The target is a bacterial ArsR family transcriptional regulator.

Target sequence: MEHKNATHALAALGHATRLSIFRLLVQAGSGGKLAGDIAQSLSLPGATLSFHLKELLAAGLITAEQRGRTICYRAEFEAMSSLVAYLTENCCADEQACERPAGC

Starting nanobody, numbered sequentially along its chain: EVQLLESGGGLVQPGGSLRLSCAASGFDVDYGAMSWVRQAPGKGPEWVSGINSVIDKTYYARSVKGRFTISRDNSKNTLYLQMNSLRAEDTAVYYCARGAFPRYYYDYDALFDYRGQGTLVTVSS

A model of the two together, with the target as the first chain:
């Protein structure tokens, strides 16, 4: 994951409604959720939900699949995992190990 | 303002090749998900290919897999679709789209707010 992708993903998640949608989809796992179920769970108008789903799709954080007359949304787990890995990579790289007490 | 400008369409014989371009402005093509979608005369939109730049993955509809290749050039902020082994059924107006990343055929009206004007591809003898 590049720095600019992480920045864009964090900006997309930095909205209360989009974070709530993303969390619901993460919890749903591979089964995903229908647009109607998301709207009901979060008490959102359809147009408001549609706007936020488009922003999450554009960020590459979720996917969509048509199931008959409905659309099923899922979190993109690889994108989530890559974002977390980016945020935590090179942890503690600037510590001076020879001066650090063991078990401190 | 987000703008997308498709180009590179034209008339080509069956078995021929074309490369479509989508010049983007107002955002970077490699920030997230981009797609190619086509609409044949008298039919609904059909998702063709997508790229998720967050995870560096490309996706193809079964009807085009092995014949079409999606790519991007970040220095030109441009998305490409290389179309090989073209068939009559590939005749359509082709659009690039921000954020449309379905894995199956869709009705794109609800998912599809950011697209260009399209470029016509005609595959005919």
């Amino acid at each position: 994951m590049e720095h600019k992708n992480a920045t864009h993903a964090l900006a997309a998640l930095g909205h209360a409604t989009r974070l709530s949608i993303f969390r619901l989809l993460v919890q749903a796992g591979s089964g995903g959720k229908l647009a109607g179920d998301i709207a009901q769970s979060l008490s959102l108008p359809g147009a408001t939900l549609s706007f936020h789903l488009k922003e999450l799709l554009a960020a590459g954080l979720i996917t969509a699949e048509q199931r008959g007359r409905t659309i099923c949304y899922r979190a993109e787990f690889e994108a989530m995992s890559s974002l977390v890995a980016y945020l935590t990579e090179n942890c503690c790289a600037d510590e001076q190990a020879c001066e650090r007490p063991a078990g401190c | 303002e987000v703008q997308l400008l498709e180009s590179g369409g034209g008339l080509v014989q069956p078995g021929g090749s074309l490369r479509l371009s989508c010049a983007a402005s107002g955002f970077d093509v490699d920030y997230g998900a981009m797609s190619w979608v086509r609409q044949a005369p008298g039919k609904g939109p059909e998702w063709v290919s997508g790229i998720n730049s967050v995870i560096d993955k490309t996706y193809y509809a079964r009807s085009v897999k092995g014949r079409f290749t999606i790519s991007r050039d970040n220095s030109k902020n441009t998305l490409y679709l290389q179309m090989n082994s073209l068939r009559a059924e590939d005749t359509a107006v082709y659009y690039c789209a921000r954020g449309a990343f379905p894995r199956y055929y869709y009705d794109y009206d609800a998912l599809f707010d950011y697209r260009g004007q399209g470029t016509l591809v005609t595959v005919s003898s």

All structures and changes in binding described here are computed predictions, not laboratory measurements.

The first variant changes proline 102 to methionine in the binder's CDR3 loop, where the proline only grazes target Ala64. Put simply, the binder is predicted to hold the target about as tightly as before. Methionine also just grazes Ala64, so its longer side chain appears to add nothing here. The starting design remains the template.

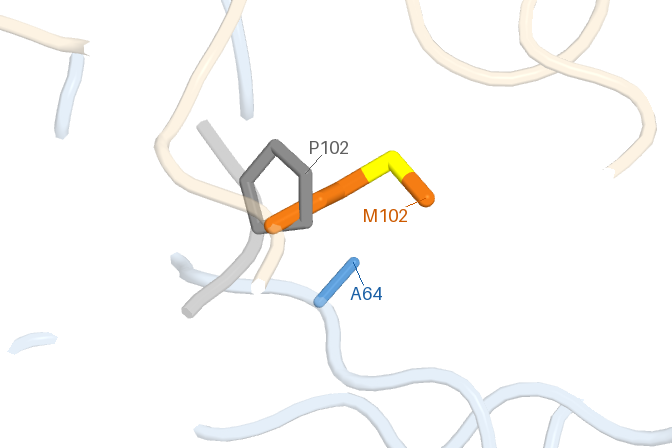
Proline 102 to methionine near target Ala64, with the old side chain gray, the new one orange and the target blue. The close-ups each come from a single predicted structure, whose polar contacts are dashed; the text follows the consensus of the predictions, so the two can differ.

The next variant combines isoleucine 55 to valine in CDR2 with phenylalanine 101 to tyrosine in CDR3. Ile55 rests against target Glu76, Glu78 and Ala79, while Phe101 brushes target Thr63 and Ala64. Predicted recognition of the target is poorer than in the template. The complex cannot be modelled reliably, and this pair alone does not reveal which mutation is responsible.

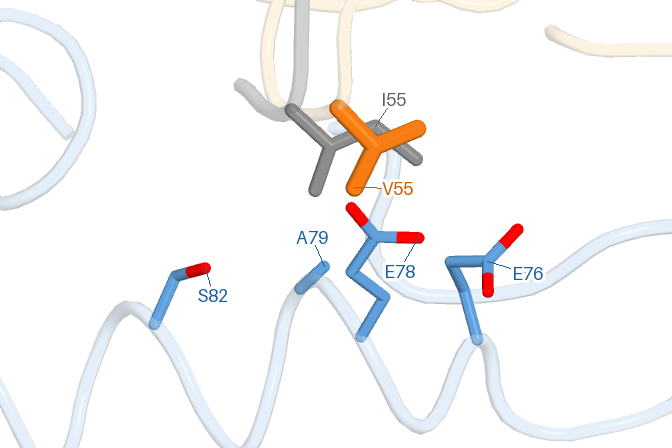
Isoleucine 55 to valine, with target Glu76, Glu78, Ala79 and Ser82.

Tyrosine 31 to asparagine and glycine 32 to leucine, both in CDR1, accompany isoleucine 55 to asparagine. Tyr31 lies against target Lys4 and His8 and makes a backbone hydrogen bond to Asn5. Gly32 skims target Asn5, Ala58 and Ala59, and Ile55 covers the patch around target Ala79. The combination is predicted to be strongly affinity-reducing. No dependable binding position emerges; lost packing at 31 and 55, or crowding at 32, could each contribute.

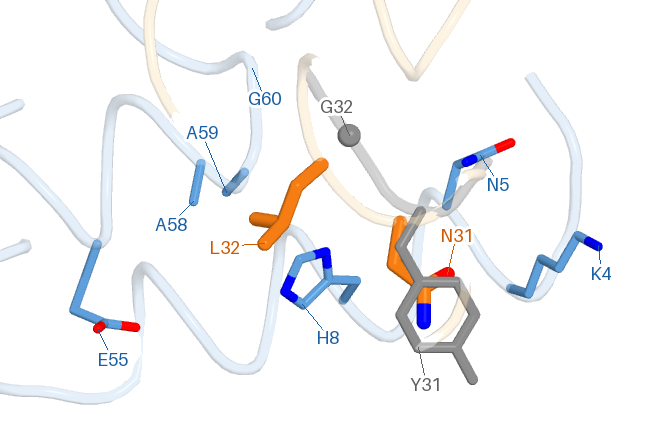
Tyrosine 31 to asparagine and glycine 32 to leucine, laid onto the template's pose near target Lys4, Asn5, His8 and Ala58.

Alanine 33 to methionine alters a CDR1 residue whose backbone hydrogen-bonds to that of target Ala58. This binder is expected to stick less tightly. Its placement is uncertain, but where two backbones approach so closely, there may be little room for a long side chain.

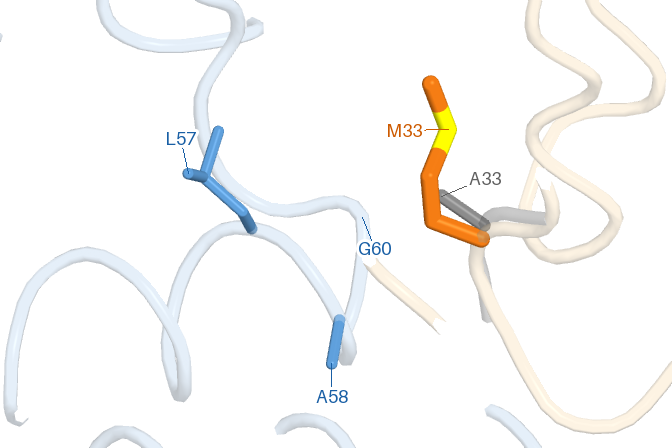
Alanine 33 to methionine, with target Leu57, Ala58 and Gly60.

Lysine 57 to asparagine in CDR2 is paired with glycine 99 to phenylalanine in CDR3. Lys57 forms a salt bridge with target Glu78, and Gly99 lightly touches target Leu57 and Ala58. Modelled recognition is far poorer than in the template, with no clear docking arrangement. Asparagine cannot supply the positive charge, and a ring may not fit where glycine sat, but the two effects cannot be separated.

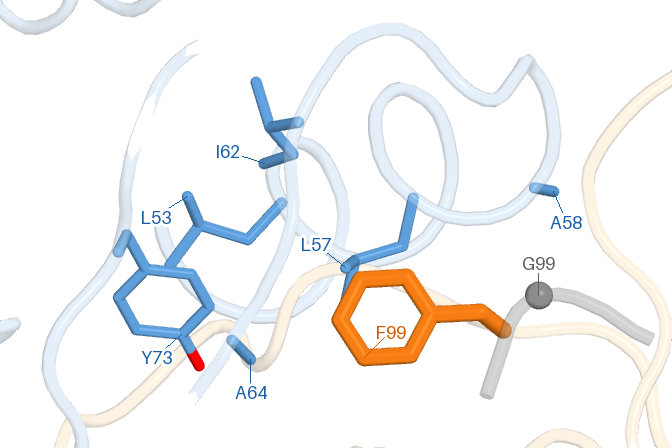
Glycine 99 to phenylalanine, laid onto the template's pose near target Leu53, Leu57, Ala58 and Tyr73.

Another variant carries alanine 33 to glycine, tyrosine 106 to aspartate and alanine 110 to tyrosine. Ala33 bonds to the backbone of target Ala58; in CDR3, Tyr106 leans on target Gln66 and Ala110 just reaches target Lys54. The prediction classes this set as strongly affinity-reducing. Without a trustworthy structure, a looser CDR1, lost aromatic packing and added bulk all remain possible causes.

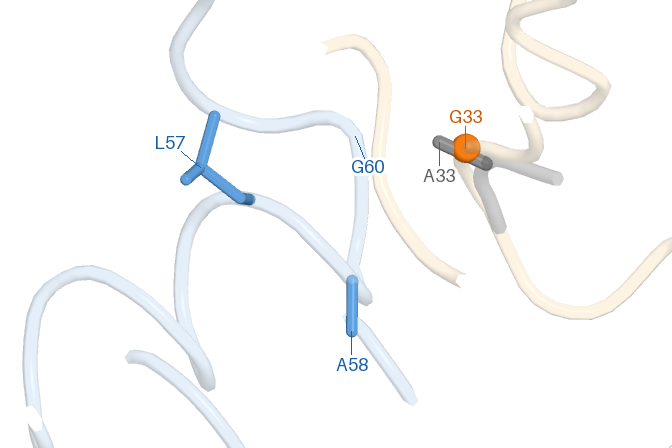
Alanine 33 to glycine, with target Leu57, Ala58 and Gly60.

Isoleucine 55 to valine now appears alone, trimming the side chain that meets target Glu76, Glu78 and Ala79. In short, the predicted grip is weaker. The new contacts are unresolved, but isoleucine's extra carbon probably helps it reach across this patch. The mutation is thus unfavorable even without its earlier partner at position 101.

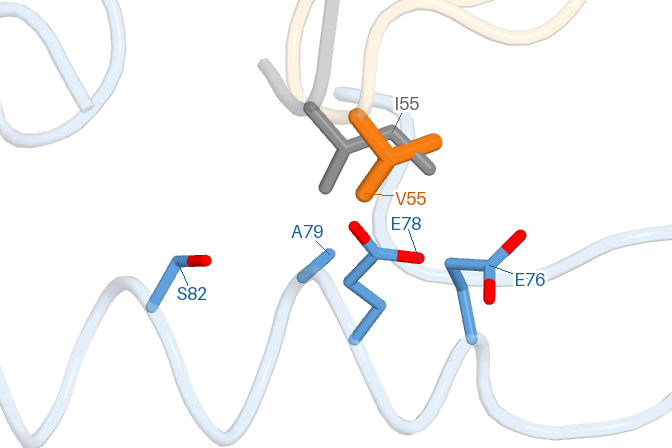
Isoleucine 55 to valine beside target Glu76, Glu78, Ala79 and Ser82.

Tyrosine 31 to glutamine comes with serine 53 to glutamate. Tyr31 contacts Lys4, Asn5 and His8 in the target's first helix, and Ser53 in CDR2 brushes the same Asn5. Computed recognition falls far below the template's, and the binder has no well-defined position. Losing the ring or placing a charge near the interface might be responsible.

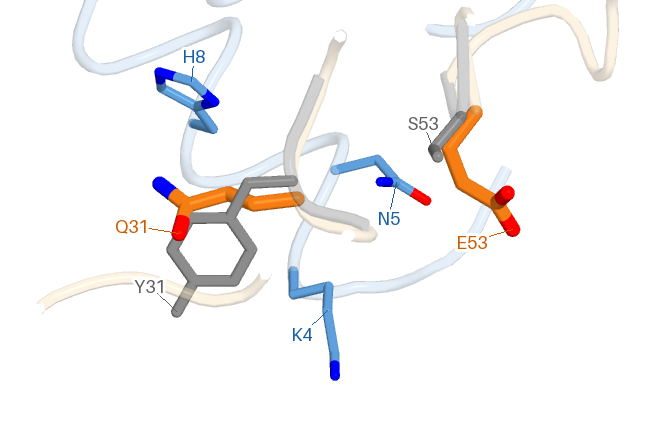
Tyrosine 31 to glutamine and serine 53 to glutamate, with target Lys4, Asn5 and His8.

Valine 54 to serine changes a CDR2 residue that sits against target Ala79. The mutation is predicted to be affinity-reducing. No reliable contacts can be assigned, but a small polar side chain is plausibly a poorer partner than valine for alanine's methyl group.

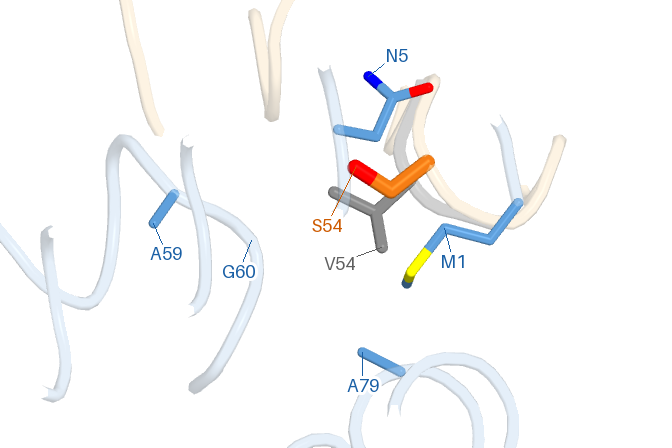
Valine 54 to serine, with target Met1, Asn5, Ala59, Gly60 and Ala79.

Serine 53 to valine is combined with arginine 98 to glycine. Both original residues make only glancing contact, Ser53 with target Asn5 and Arg98 with target His8 and Ala58. Together, the mutations are expected to make the binder stick much less tightly. The complex is poorly defined, and such light contacts do not explain the loss. One possibility is that Arg98, at the base of CDR3, supports the loop's shape.

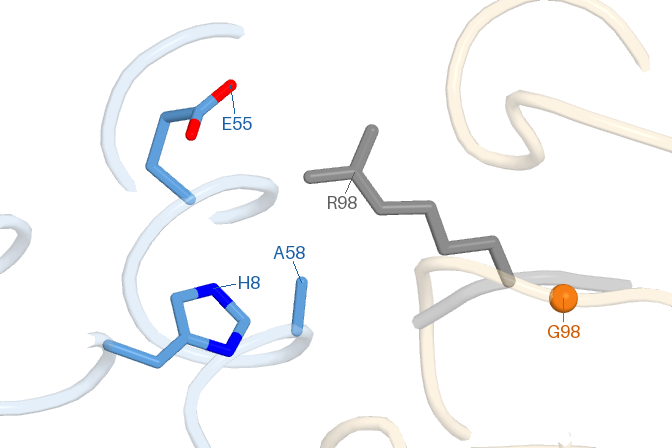
Arginine 98 to glycine, with target His8, Glu55 and Ala58.

With the starting design still the template, proline 102 to methionine returns alongside tyrosine 108 to aspartate, also in CDR3. Pro102 grazes target Ala64, and Tyr108 has no consistent target contact. Predicted recognition improves, and this variant becomes the template.

Met102 now packs against target Thr63 and Glu65 and forms a backbone-to-backbone hydrogen bond with Ala64, all in a β-strand. Binder Tyr106 gains a backbone hydrogen bond to target Gln66, while binder Asp113 loses its salt bridge to target Lys54. Unlike proline, methionine has a backbone NH available for strand pairing. Yet methionine alone was neutral, so Asp108 matters here despite making no steady contact, perhaps by changing how the loop folds.

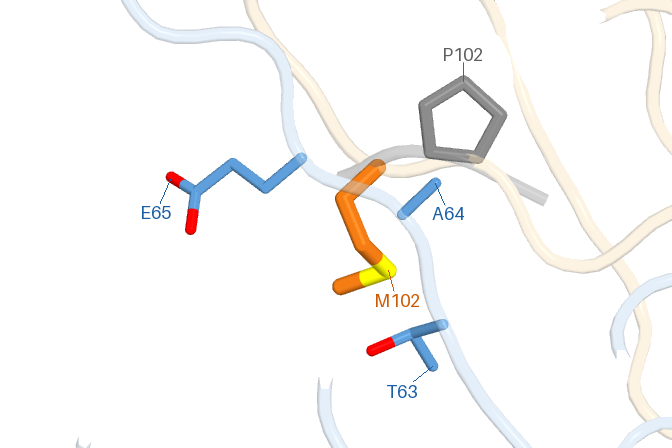
Proline 102 to methionine, with target Thr63, Ala64 and Glu65.

The next mutations are tyrosine 31 to threonine, methionine 102 to leucine and aspartate 113 to asparagine. Tyr31 meets target Lys4, Asn5 and His8, Met102 lies along the target strand, and Asp113 now only skims target Ala58. The set is predicted to be affinity-enhancing, and all three are carried forward.

Thr31 keeps the packing against target Lys4 and His8, with its backbone hydrogen bond going to His8 instead of Asn5. Leu102 preserves methionine's contacts, Asn113 brushes target Lys54, and binder Leu111 loses its packing against target Tyr73. These shifts do not clearly explain the gain, and no single mutation can be credited.

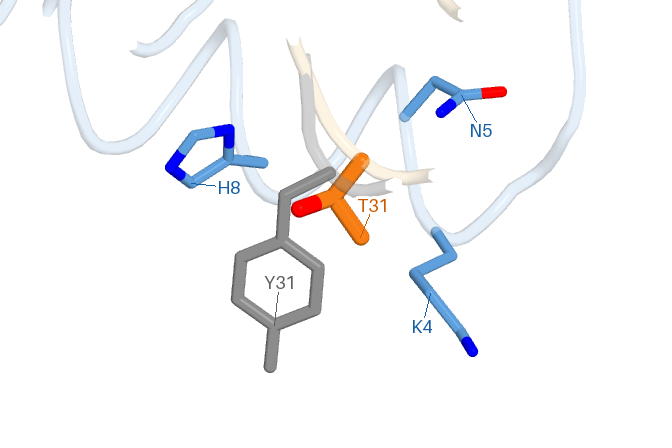
Tyrosine 31 to threonine, with target Lys4, Asn5 and His8.

Tyrosine 104 to glycine removes a CDR3 ring that, in this template, only lightly touches target Gln66 and Ile71. Put simply, the binder is predicted to stick more tightly, and it becomes the new template. Gly104 still grazes Gln66, binder Tyr106 gains a hydrogen bond to the backbone of target Ala64, and binder Arg103 no longer sits close to the like-charged target Arg67. Glycine's backbone freedom may let its neighbors settle into better positions.

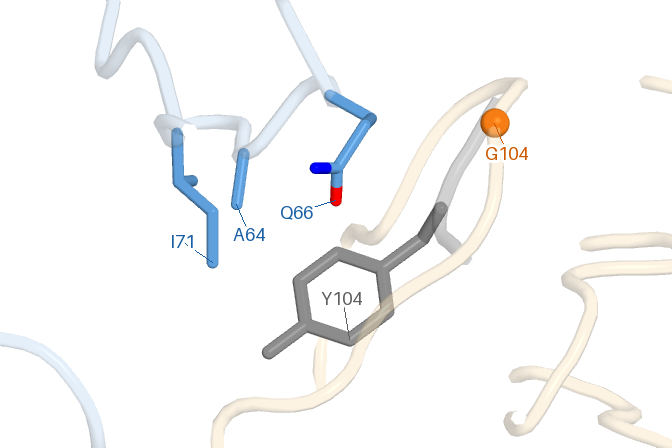
Tyrosine 104 to glycine, with target Ala64, Gln66 and Ile71.

Arginine 103 to leucine replaces a CDR3 residue that packs against target Glu65, forms a salt bridge with it and pairs backbones with target Gln66. In this variant, modelled recognition is far poorer than in the template. Leucine scarcely touches either residue. The backbone bond disappears along with the charge, suggesting that the salt bridge helps hold this stretch of loop against the strand.

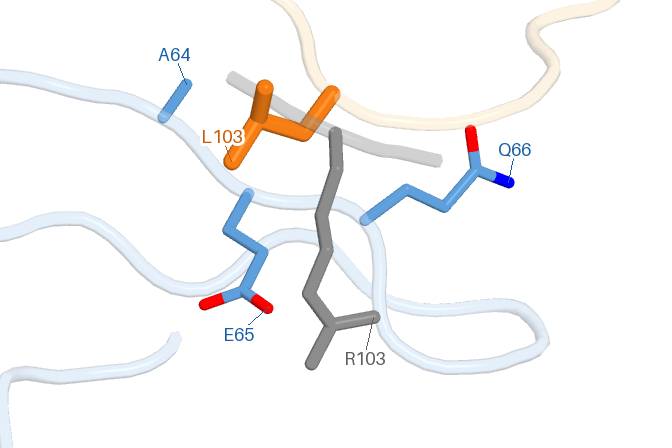
Arginine 103 to leucine, with target Ala64, Glu65 and Gln66.

Threonine 31 to tyrosine and leucine 102 to proline restore two starting residues, together with tyrosine 106 to aspartate. Thr31 rests on target Lys4 and His8, and Leu102 on target Thr63 and Glu65. Tyr106 lies against target Gln66 and Ile71 and, like Leu102, bonds to the backbone of target Ala64. The combination is predicted to be strongly affinity-reducing and is not kept.

Tyr31 recovers its original contacts. Pro102 packs against target Ala64 and Ile71 without the backbone bond, and Asp106 makes no stable contact. Binder Arg98 also loses its packing against target Ala58, and binder Ala100 its hold on target Leu57 and Thr63. The losses point to a disturbed CDR3, although no mutation is isolated.

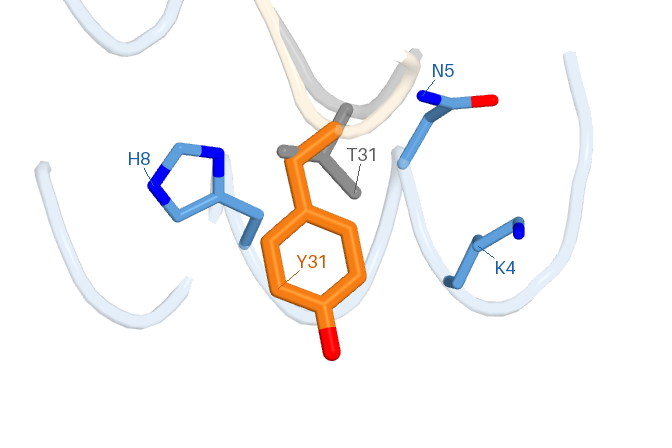
Threonine 31 to tyrosine, with target Lys4, Asn5 and His8.

Alanine 33 to tyrosine revisits the CDR1 residue that pairs backbones with target Ala58. The binder is expected to hold on less tightly, so the template stands. The backbone bond survives, and binder Arg98 even gains a hydrogen bond to target His8, so the contacts do not explain the decline. Taken with the methionine result, it suggests that this position accommodates bulk poorly.

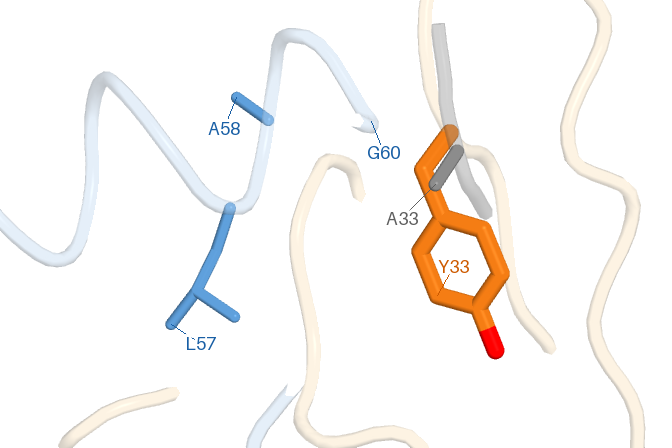
Alanine 33 to tyrosine, with target Leu57, Ala58 and Gly60.

The best design overall carries tyrosine 31 to threonine, proline 102 to leucine, tyrosine 104 to glycine, tyrosine 108 to aspartate and aspartate 113 to asparagine. Its interface is modelled with confidence, and its predicted binding is far better than that of the starting nanobody.

Final sequence: EVQLLESGGGLVQPGGSLRLSCAASGFDVDTGAMSWVRQAPGKGPEWVSGINSVIDKTYYARSVKGRFTISRDNSKNTLYLQMNSLRAEDTAVYYCARGAFLRGYYDDDALFNYRGQGTLVTVSS

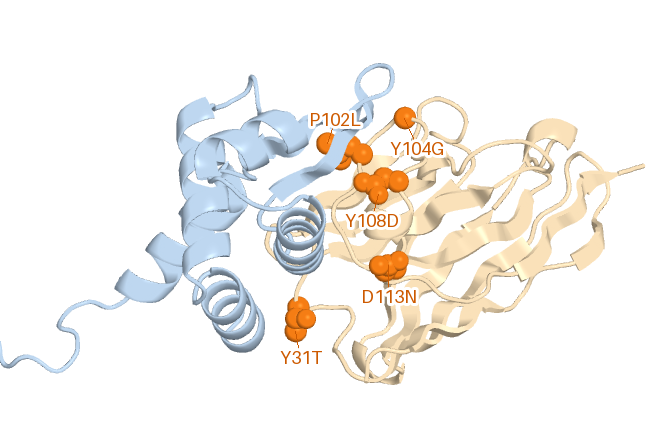
The whole final complex, with the target pale blue, the binder pale orange and side chains that differ from the start as orange spheres.

Against this target, the predictions favor a CDR3 that runs along the strand from target Thr63 to Gln66, making backbone hydrogen bonds through binder positions 100, 102, 103 and 105. The preferred loop has leucine or methionine at 102, a positive arginine at 103 facing target Glu65, and tyrosine at 106 for both packing and hydrogen bonding. Glycine at 104 and aspartate at 108 appear to help indirectly, although the aspartate was never tried with proline at 102.

In CDR1, the favored design sets acidic Asp28 and Asp30 against target Lys4, packs Thr31 against target Lys4 and His8, and keeps a small alanine at 33. In CDR2, it keeps hydrophobic Val54 and Ile55 over target Ala79, with positive Lys57 beside target Glu78.

The predictions argue against bulk at binder position 33, a small polar residue at 54, a shorter side chain at 55 and loss of the arginine at 103. Enlarging Gly32 or Gly99, replacing Ser53, Lys57 or Arg98, and putting aspartate at 106 also look unfavorable, though that evidence comes only from combined mutations.